# Editing a minibinder against 16S rRNA aminocarboxypropyltransferase

The target was the 16S rRNA aminocarboxypropyltransferase from the TACK group.

Target sequence: MQEPQDEINLYVYMAGECDPRRCTASKLVKFGLVKPIYKVKELPRKCIILNPMAVEVLSAKDREIAIARGIIAIDCSWKTAQDFFSKVRLRGIHRRLPKLIAVNPINFGNPHILSTAEALAASLYILGFTSQAQKIMSIFKWGPHFFEINKNVLEVSH

Starting binder sequence: MSPQQREYQEQLRDIMTIIKYYAKRYGNKRFDELYEIAKAMEGKEIDEKFLERLAKELDRIIDEQ

The predicted pose of the binder on its target:
């Protein structure tokens, strides 16, 4: 018997190319909030894959897939994300996020690049897992401000 | 306007949104002053260095709260 799902599985592919000053994924792993994957072949199949090149935007319709399979974020530099998805075929359901404002101070000068933590938190919020979204962002001083600054976009997508 | 200038203007507007959020939260006039500096450059030619300076000043004011 499975209890009602309050949290979903979060996987991060650790590509090893992120700038350490921008790598929120390592902190999430340290706090046990995400499951790190180091080899593409070890990624779970049929998950939601956060992909900025995807045609379809993540929405509440993806909730049951997320419950069953979880979400994969790719932790690589923003410069290499397009290159990664052009060369690597990941099996799963590819979704992009709506435009959101990055609030991690390191990203202020480049607002089109969410940190891994911001991308996962936005995904969880859009899918209706708001407690988990708040939990993963609570380990960053700037984390709670992300939801308020992006409130209009996140609530329309919710 | 060039594609790069359009991206810089989008970055500027996002930074302005963040400044307004903190201005409301803390009520510090320095956020309002920074906002006006950023607003003065809407629609004008800007570069990456300007955006980086704006972001660093914002971060500095936030840290002082």
């Amino acid at each position: 018997m499975q209890e009602p799902q309050d949290e979903i599985n979060l996987y991060v592919y650790m590509a090893g190319e992120c700038d350490p000053r921008r790598c929120t994924a390592s902190k999430l792993v340290k706090f046990g909030l995400v499951k790190p994957i180091y080899k593409v072949k070890e990624l779970p199949r049929k998950c939601i894959i956060l992909n900025p090149m995807a045609v379809e935007v993540l929405s509440a319709k993806d909730r049951e897939i997320a419950i069953a399979r979880g979400i994969i974020a790719i932790d690589c530099s923003w410069k290499t994300a397009q290159d990664f998805f052009s060369k690597v075929r990941l099996r799963g359901i590819h979704r992009r996020l709506p435009k959101l404002i990055a609030v991690n101070p390191i990203n202020f000068g480049n607002p089109h690049i969410l940190s891994t933590a911001e991308a996962l938190a936005a995904s969880l919020y859009i899918l209706g897992f708001t407690s988990q979204a708040q939990k993963i962002m609570s380990i960053f001083k700037w984390g709670p401000h992300f939801f308020e600054i992006n409130k209009n976009v996140l609530e329309v997508s919710h | 306007m060039s594609p790069q200038q359009r991206e810089y203007q989008e970055q500027l507007r996002d930074i302005m949104t963040i400044i307004k959020y903190y201005a409301k939260r803390y009520g510090n006039k320095r956020f309002d002053e920074l906002y006006e500096i950023a607003k003065a450059m809407e629609g004008k030619e800007i570069d990456e260095k300007f955006l980086e300076r704006l972001a660093k000043e914002l971060d500095r004011i936030i840290d002082e709260q």

All structures and outcomes described here were computed predictions rather than laboratory measurements.

## Round 1: L58F

Binder L58, in helix 3, lay against target F108 and was changed to phenylalanine. Computed binding went down sharply from the starting design, which remained the running best. The variant could not be placed reliably on the target. Both side chains are hydrophobic, so the likely problem was shape: a rigid ring may not fit where leucine did.

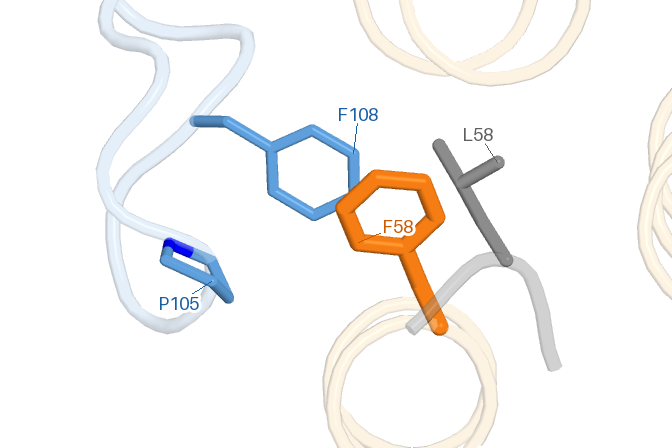
L58F beside target P105 and F108, with the old side chain in gray, the new one in orange and target residues in blue. Each close-up shows one of several predicted models, with close polar atoms joined by dashes; the text goes by what most predictions agree on, which may be fewer bonds.

## Round 2: E7T + Q11Y + D14H

In binder helix 1, E7 grazed target H112, Q11 rested on target N110 and P111, and D14 met target I101 and P111. The triple edit scored far below the running best and left the binding position uncertain. New rings at 11 and 14 may have crowded the target loop around P111, though no single edit could be blamed.

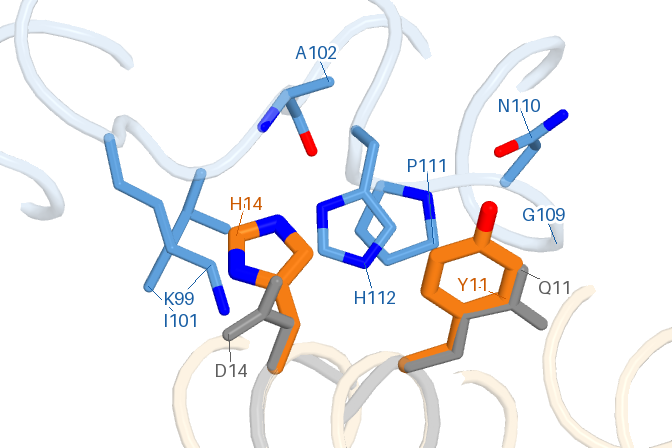
Q11Y + D14H laid onto the earlier design's pose, near target I101, N110 and P111.

## Round 3: T17E

Glutamate replaced binder T17, a helix 1 residue touching target I101. Predicted affinity was much lower than for the running best, and no dependable complex emerged. A longer, charged side chain probably suited this spot poorly, since isoleucine offers nothing to offset the cost of stripping water from a carboxylate.

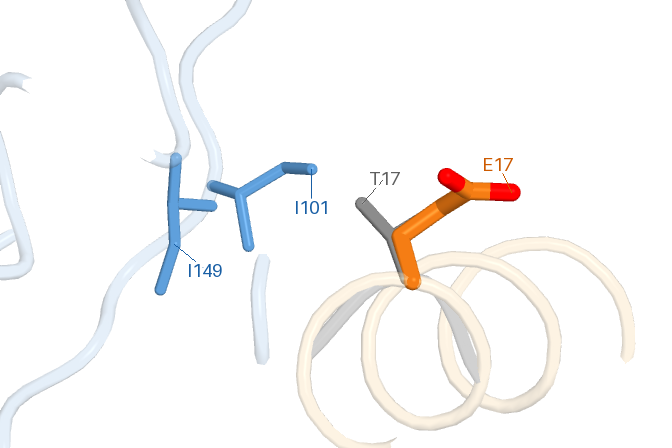
T17E laid onto the earlier design's pose, with target I101 and I149.

## Round 4: I15N + I18P + R25A

Along binder helix 1, I15 contacted target F108, I18 sat among target I101, F108 and I149, and R25 leaned on target H145. Replacing all three was predicted to be strongly deleterious. The new contacts could not be established. Proline may have disrupted the helix, while asparagine and alanine gave up packing surface, but these effects were not separable.

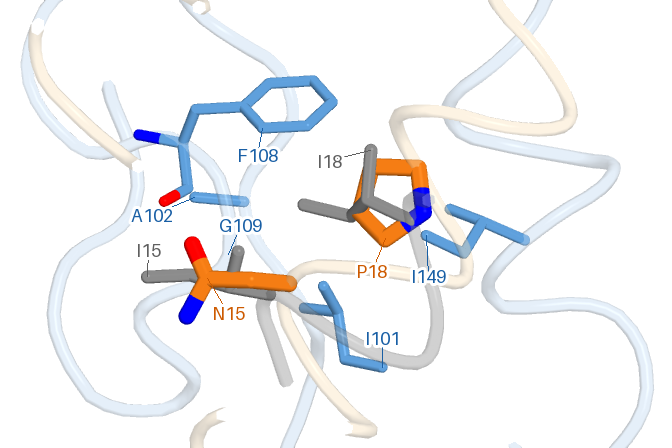
I18P + I15N near target I101, F108 and I149.

## Round 5: I18A

Binder I18 alone was shortened to alanine, trimming the side chain that reached target I101, F108 and I149. The variant ranked far lower than the running best and lacked a convincing docked position. Because alanine favors helices, the result pointed to lost hydrophobic packing rather than a damaged backbone.

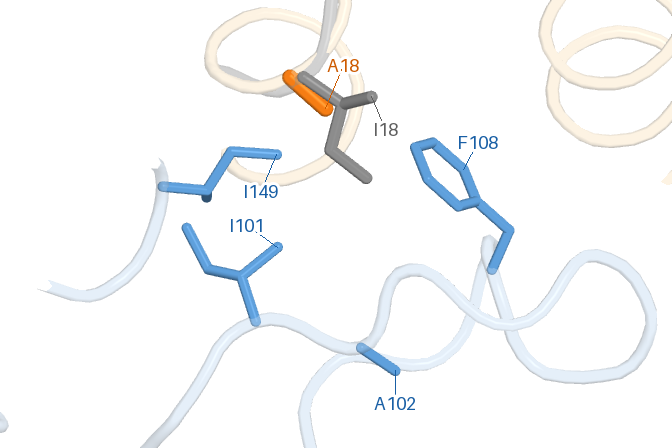
I18A with target I101, A102, F108 and I149.

## Round 6: R25Q + A55W + L58M

Binder R25 touched target H145, while A55 and L58 in helix 3 both met target F108. With these edits, computed binding fell steeply, and the binder's placement became unreliable. Tryptophan may have been too large for the space alanine occupied, although the glutamine and the flexible methionine could also have contributed.

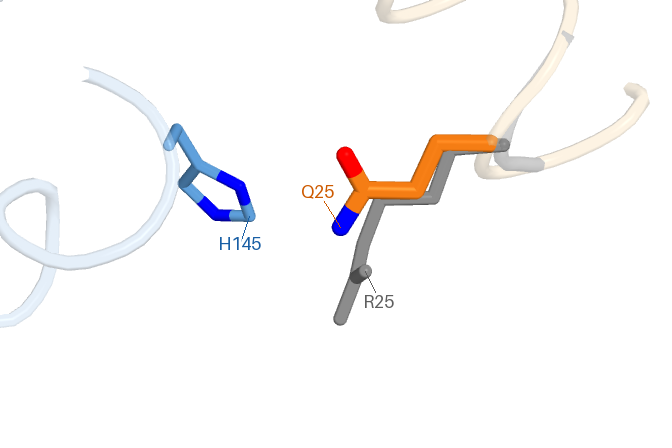
R25Q laid onto the earlier design's pose, beside target H145.

## Round 7: Y21F + A55E + D59E

Binder Y21, in helix 1, hydrogen-bonded to target H145 and lay against H145, E148 and I149. In helix 3, A55 touched target F108 and D59 touched target P105. The combination scored well below the running best, with no trustworthy geometry. Phenylalanine lacks tyrosine's hydrogen-bonding hydroxyl, and E55 would bring charge against an aromatic ring; either was a plausible cause.

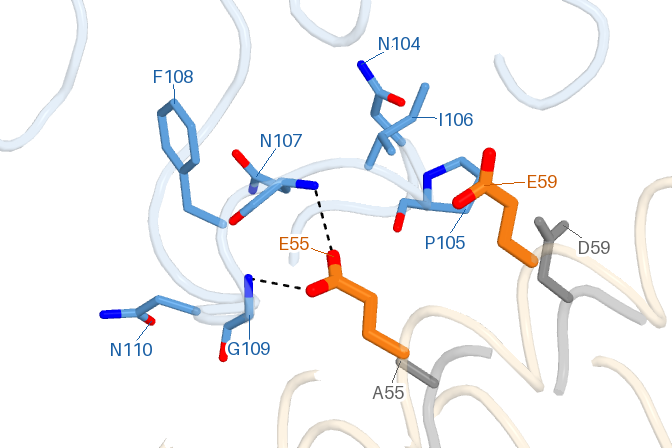
A55E + D59E beside the target loop containing P105 and F108.

## Round 8: D14Y + T17Y + Y21W

Larger aromatic residues replaced binder D14, which met target I101 and P111; T17, which also met I101; and Y21, which lay on target H145, E148 and I149. Predicted affinity was far lower, and the complex was poorly defined. Added bulk on successive helical turns may have held helix 1 away from the target.

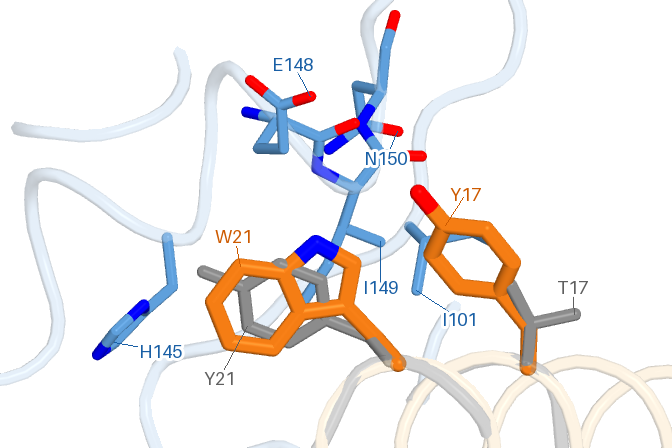
Y21W + T17Y laid onto the earlier design's pose, near target I101, H145, E148 and I149.

## Round 9: E10V

Binder E10, in helix 1, formed a salt bridge with target K99 and was changed to valine. The edit was predicted to be neutral and was not kept. V10 only brushed target K99 and H112. The salt bridge apparently added little, as is common where water competes for both charges.

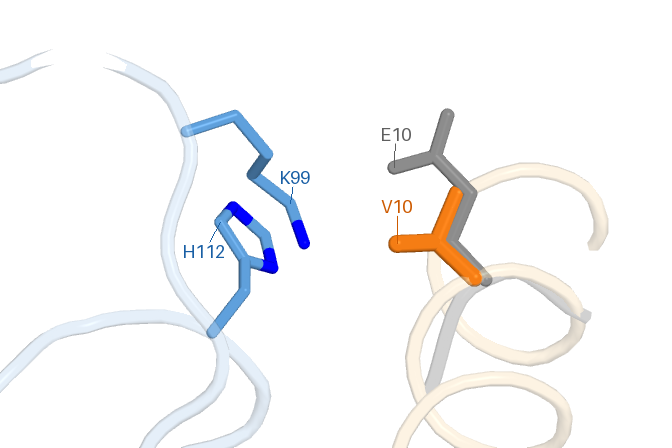
E10V with target K99 and H112.

## Round 10: E10R + I18S + L58F

Binder E10 paired with target K99, I18 nestled against target I101, F108 and I149, and L58 adjoined target F108. The edited design ranked much lower than the running best and had no credible placement. L58F had already caused a large drop alone. A small, polar serine at 18 probably lost packing too, and R10 may have repelled target K99.

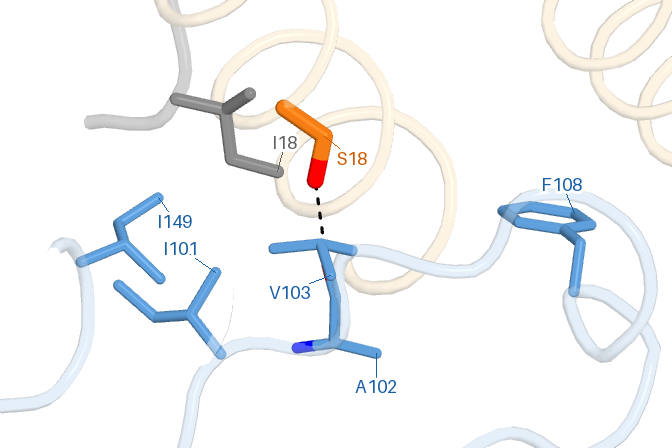
I18S near target I101, V103, F108 and I149.

## Round 11: D59E

Binder D59, resting on target P105, was lengthened by one methylene group without changing its charge. The variant scored about level with the running best, which stayed in place. E59 reached target F108 as well as P105, without evident benefit. This suggested that the drop in round 7 owed more to Y21F, A55E or both.

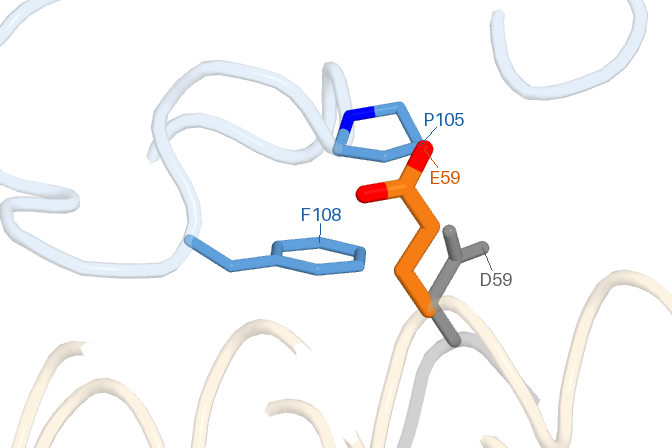
D59E with target P105 and F108.

## Round 12: D63L

Leucine replaced binder D63, which made only glancing contact with target K141 from the end of helix 3. Computed binding went down greatly, and no reliable arrangement was found. So slight a contact did not explain the loss, although longer-range attraction to the lysine may have mattered.

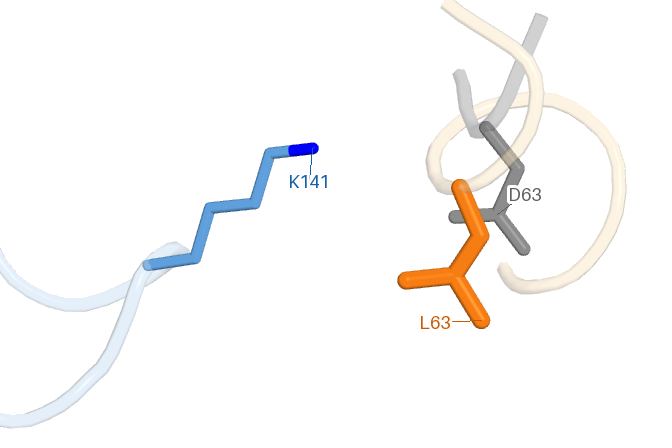
D63L beside target K141.

## Round 13: D14Y

Binder D14, lying against target I101 and P111, was changed to tyrosine on its own. This was predicted to be highly deleterious, and the interface could not be defined. Together with rounds 2 and 8, the result suggested that position 14 had too little room for a ring.

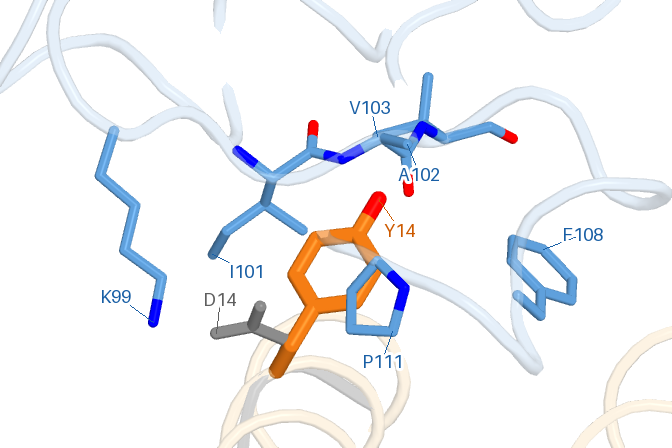
D14Y laid onto the earlier design's pose, near target K99, I101 and P111.

## Round 14: E10L + T17Y + R25L

Before these helix 1 edits, binder E10 paired with target K99, T17 touched target I101, and R25 touched target H145. The variant ranked lower than the running best, with its position on the target in doubt. Since valine had been tolerated at 10, the bulky Y17 or the loss of R25 seemed likelier causes, though neither was isolated.

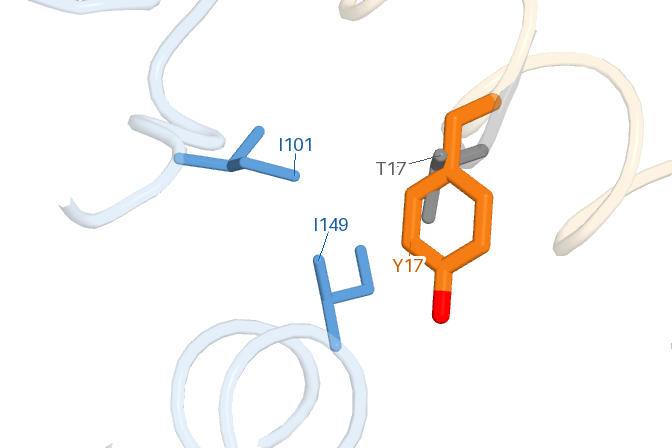
T17Y with target I101 and I149.

## Round 15: E7D + A55S + D59E

Binder E7 skimmed target H112, A55 sat against target F108, and D59 met target P105. With these conservative edits, predicted affinity was higher, and the variant became the running best. D7 had no persistent target contact, while S55 and E59 kept their predecessors' partners, so the contacts did not explain the gain. D59E alone had been neutral, which pointed to the other edits or to the combination.

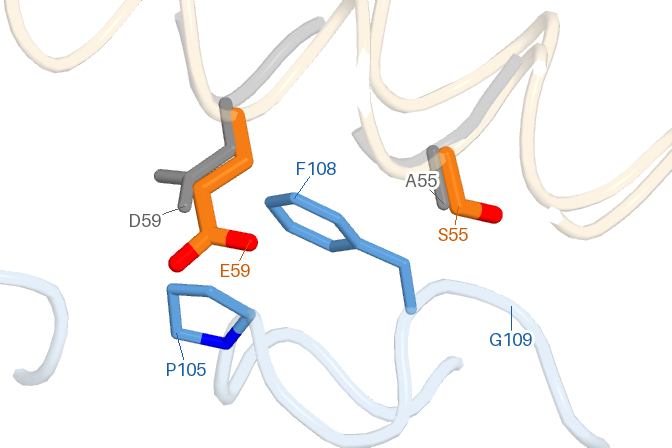
A55S + D59E near target P105, F108 and G109.

## Round 16: E42L

On the new running best, leucine replaced E42, a binder loop residue with no lasting target contact. Computed binding went up, and the edit was carried forward. L42 did not engage the target either, so any benefit was presumably indirect, perhaps through loop conformation or the binder's net charge.

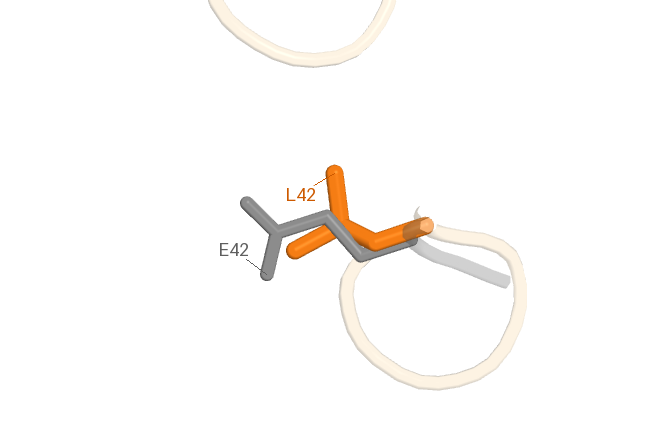
E42L, with no target residue close enough to be drawn.

## Round 17: D14N

In the running best, binder D14 now formed a salt bridge with target K99 and lay against target I101 and G109. Its change to asparagine was predicted to be beneficial and was kept. N14 gave up the salt bridge, preserved the packing and hydrogen-bonded to the backbone of target G109. Binder D7 also settled against target H112. Asparagine is about the size of aspartate but can donate hydrogen bonds, which probably suited this close approach to the target loop.

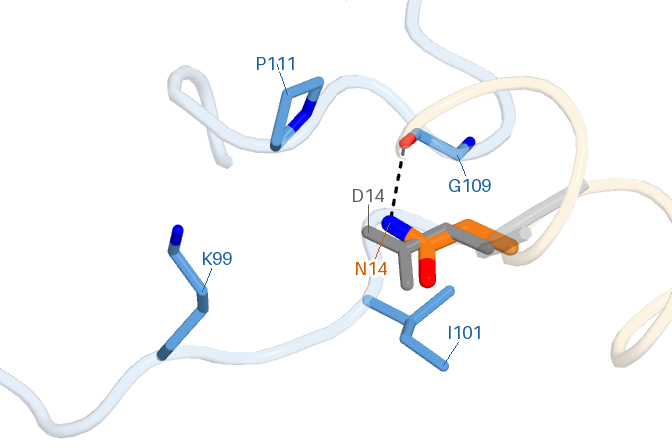
D14N with target K99, I101, G109 and P111.

## Round 18: Y22Q

Binder Y22, in helix 1, pressed against target H145 and was changed to glutamine. The variant scored far below the running best and was discarded. Q22 scarcely reached the histidine, suggesting that a flexible amide could not replace the broad face of an aromatic ring.

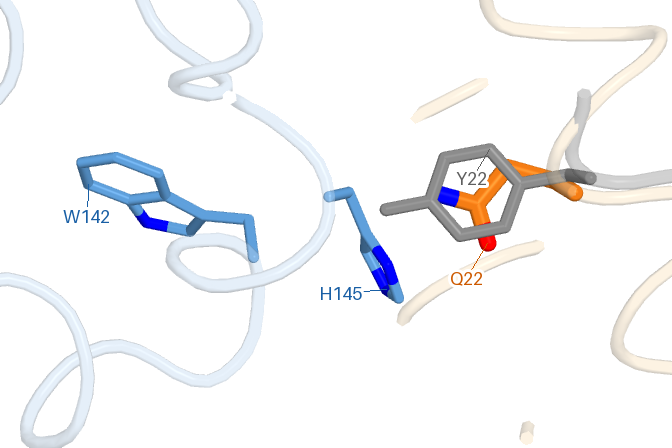
Y22Q with target W142 and H145.

## The final design: E7D + D14N + E42L + A55S + D59E

The overall best was the design from round 17. It ranked far higher than the start, and its interface was predicted with confidence. In that complex, binder D7 hydrogen-bonded to target H112, Q11 hydrogen-bonded to the backbone of target F108, and binder E59 and I62 joined the packing around F108.

Final binder sequence: MSPQQRDYQEQLRNIMTIIKYYAKRYGNKRFDELYEIAKAMLGKEIDEKFLERLSKELERIIDEQ

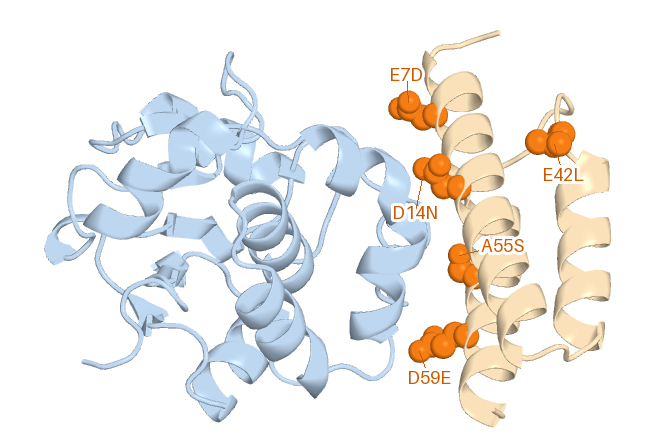
The whole final complex, with the target in pale blue, the binder in pale orange and side chains that differ from the start as orange spheres.

## What the predictions favored

The predictions favored a closely fitted hydrophobic center over target I101, F108 and I149. Single edits supported isoleucine at binder position 18 and leucine at 58, with I15 alongside them never tested alone. At target H145, an aromatic side chain was preferred at binder position 22. Binder Y21 and R25 also lay there, but were changed only in combinations.

Around this center, compact side chains fared best on the binder: a neutral hydrogen-bond donor at 14, threonine at 17, and alanine or serine at 55. Position 10 tolerated valine, and 59 accepted either acidic residue. Leucine at 42 and aspartate at 63 were favored despite little or no target contact.

The changes to avoid, according to the predictions, were rings at binder positions 14 and 58, glutamate at 17, a small residue at 18, loss of the ring at 22, and leucine at 63.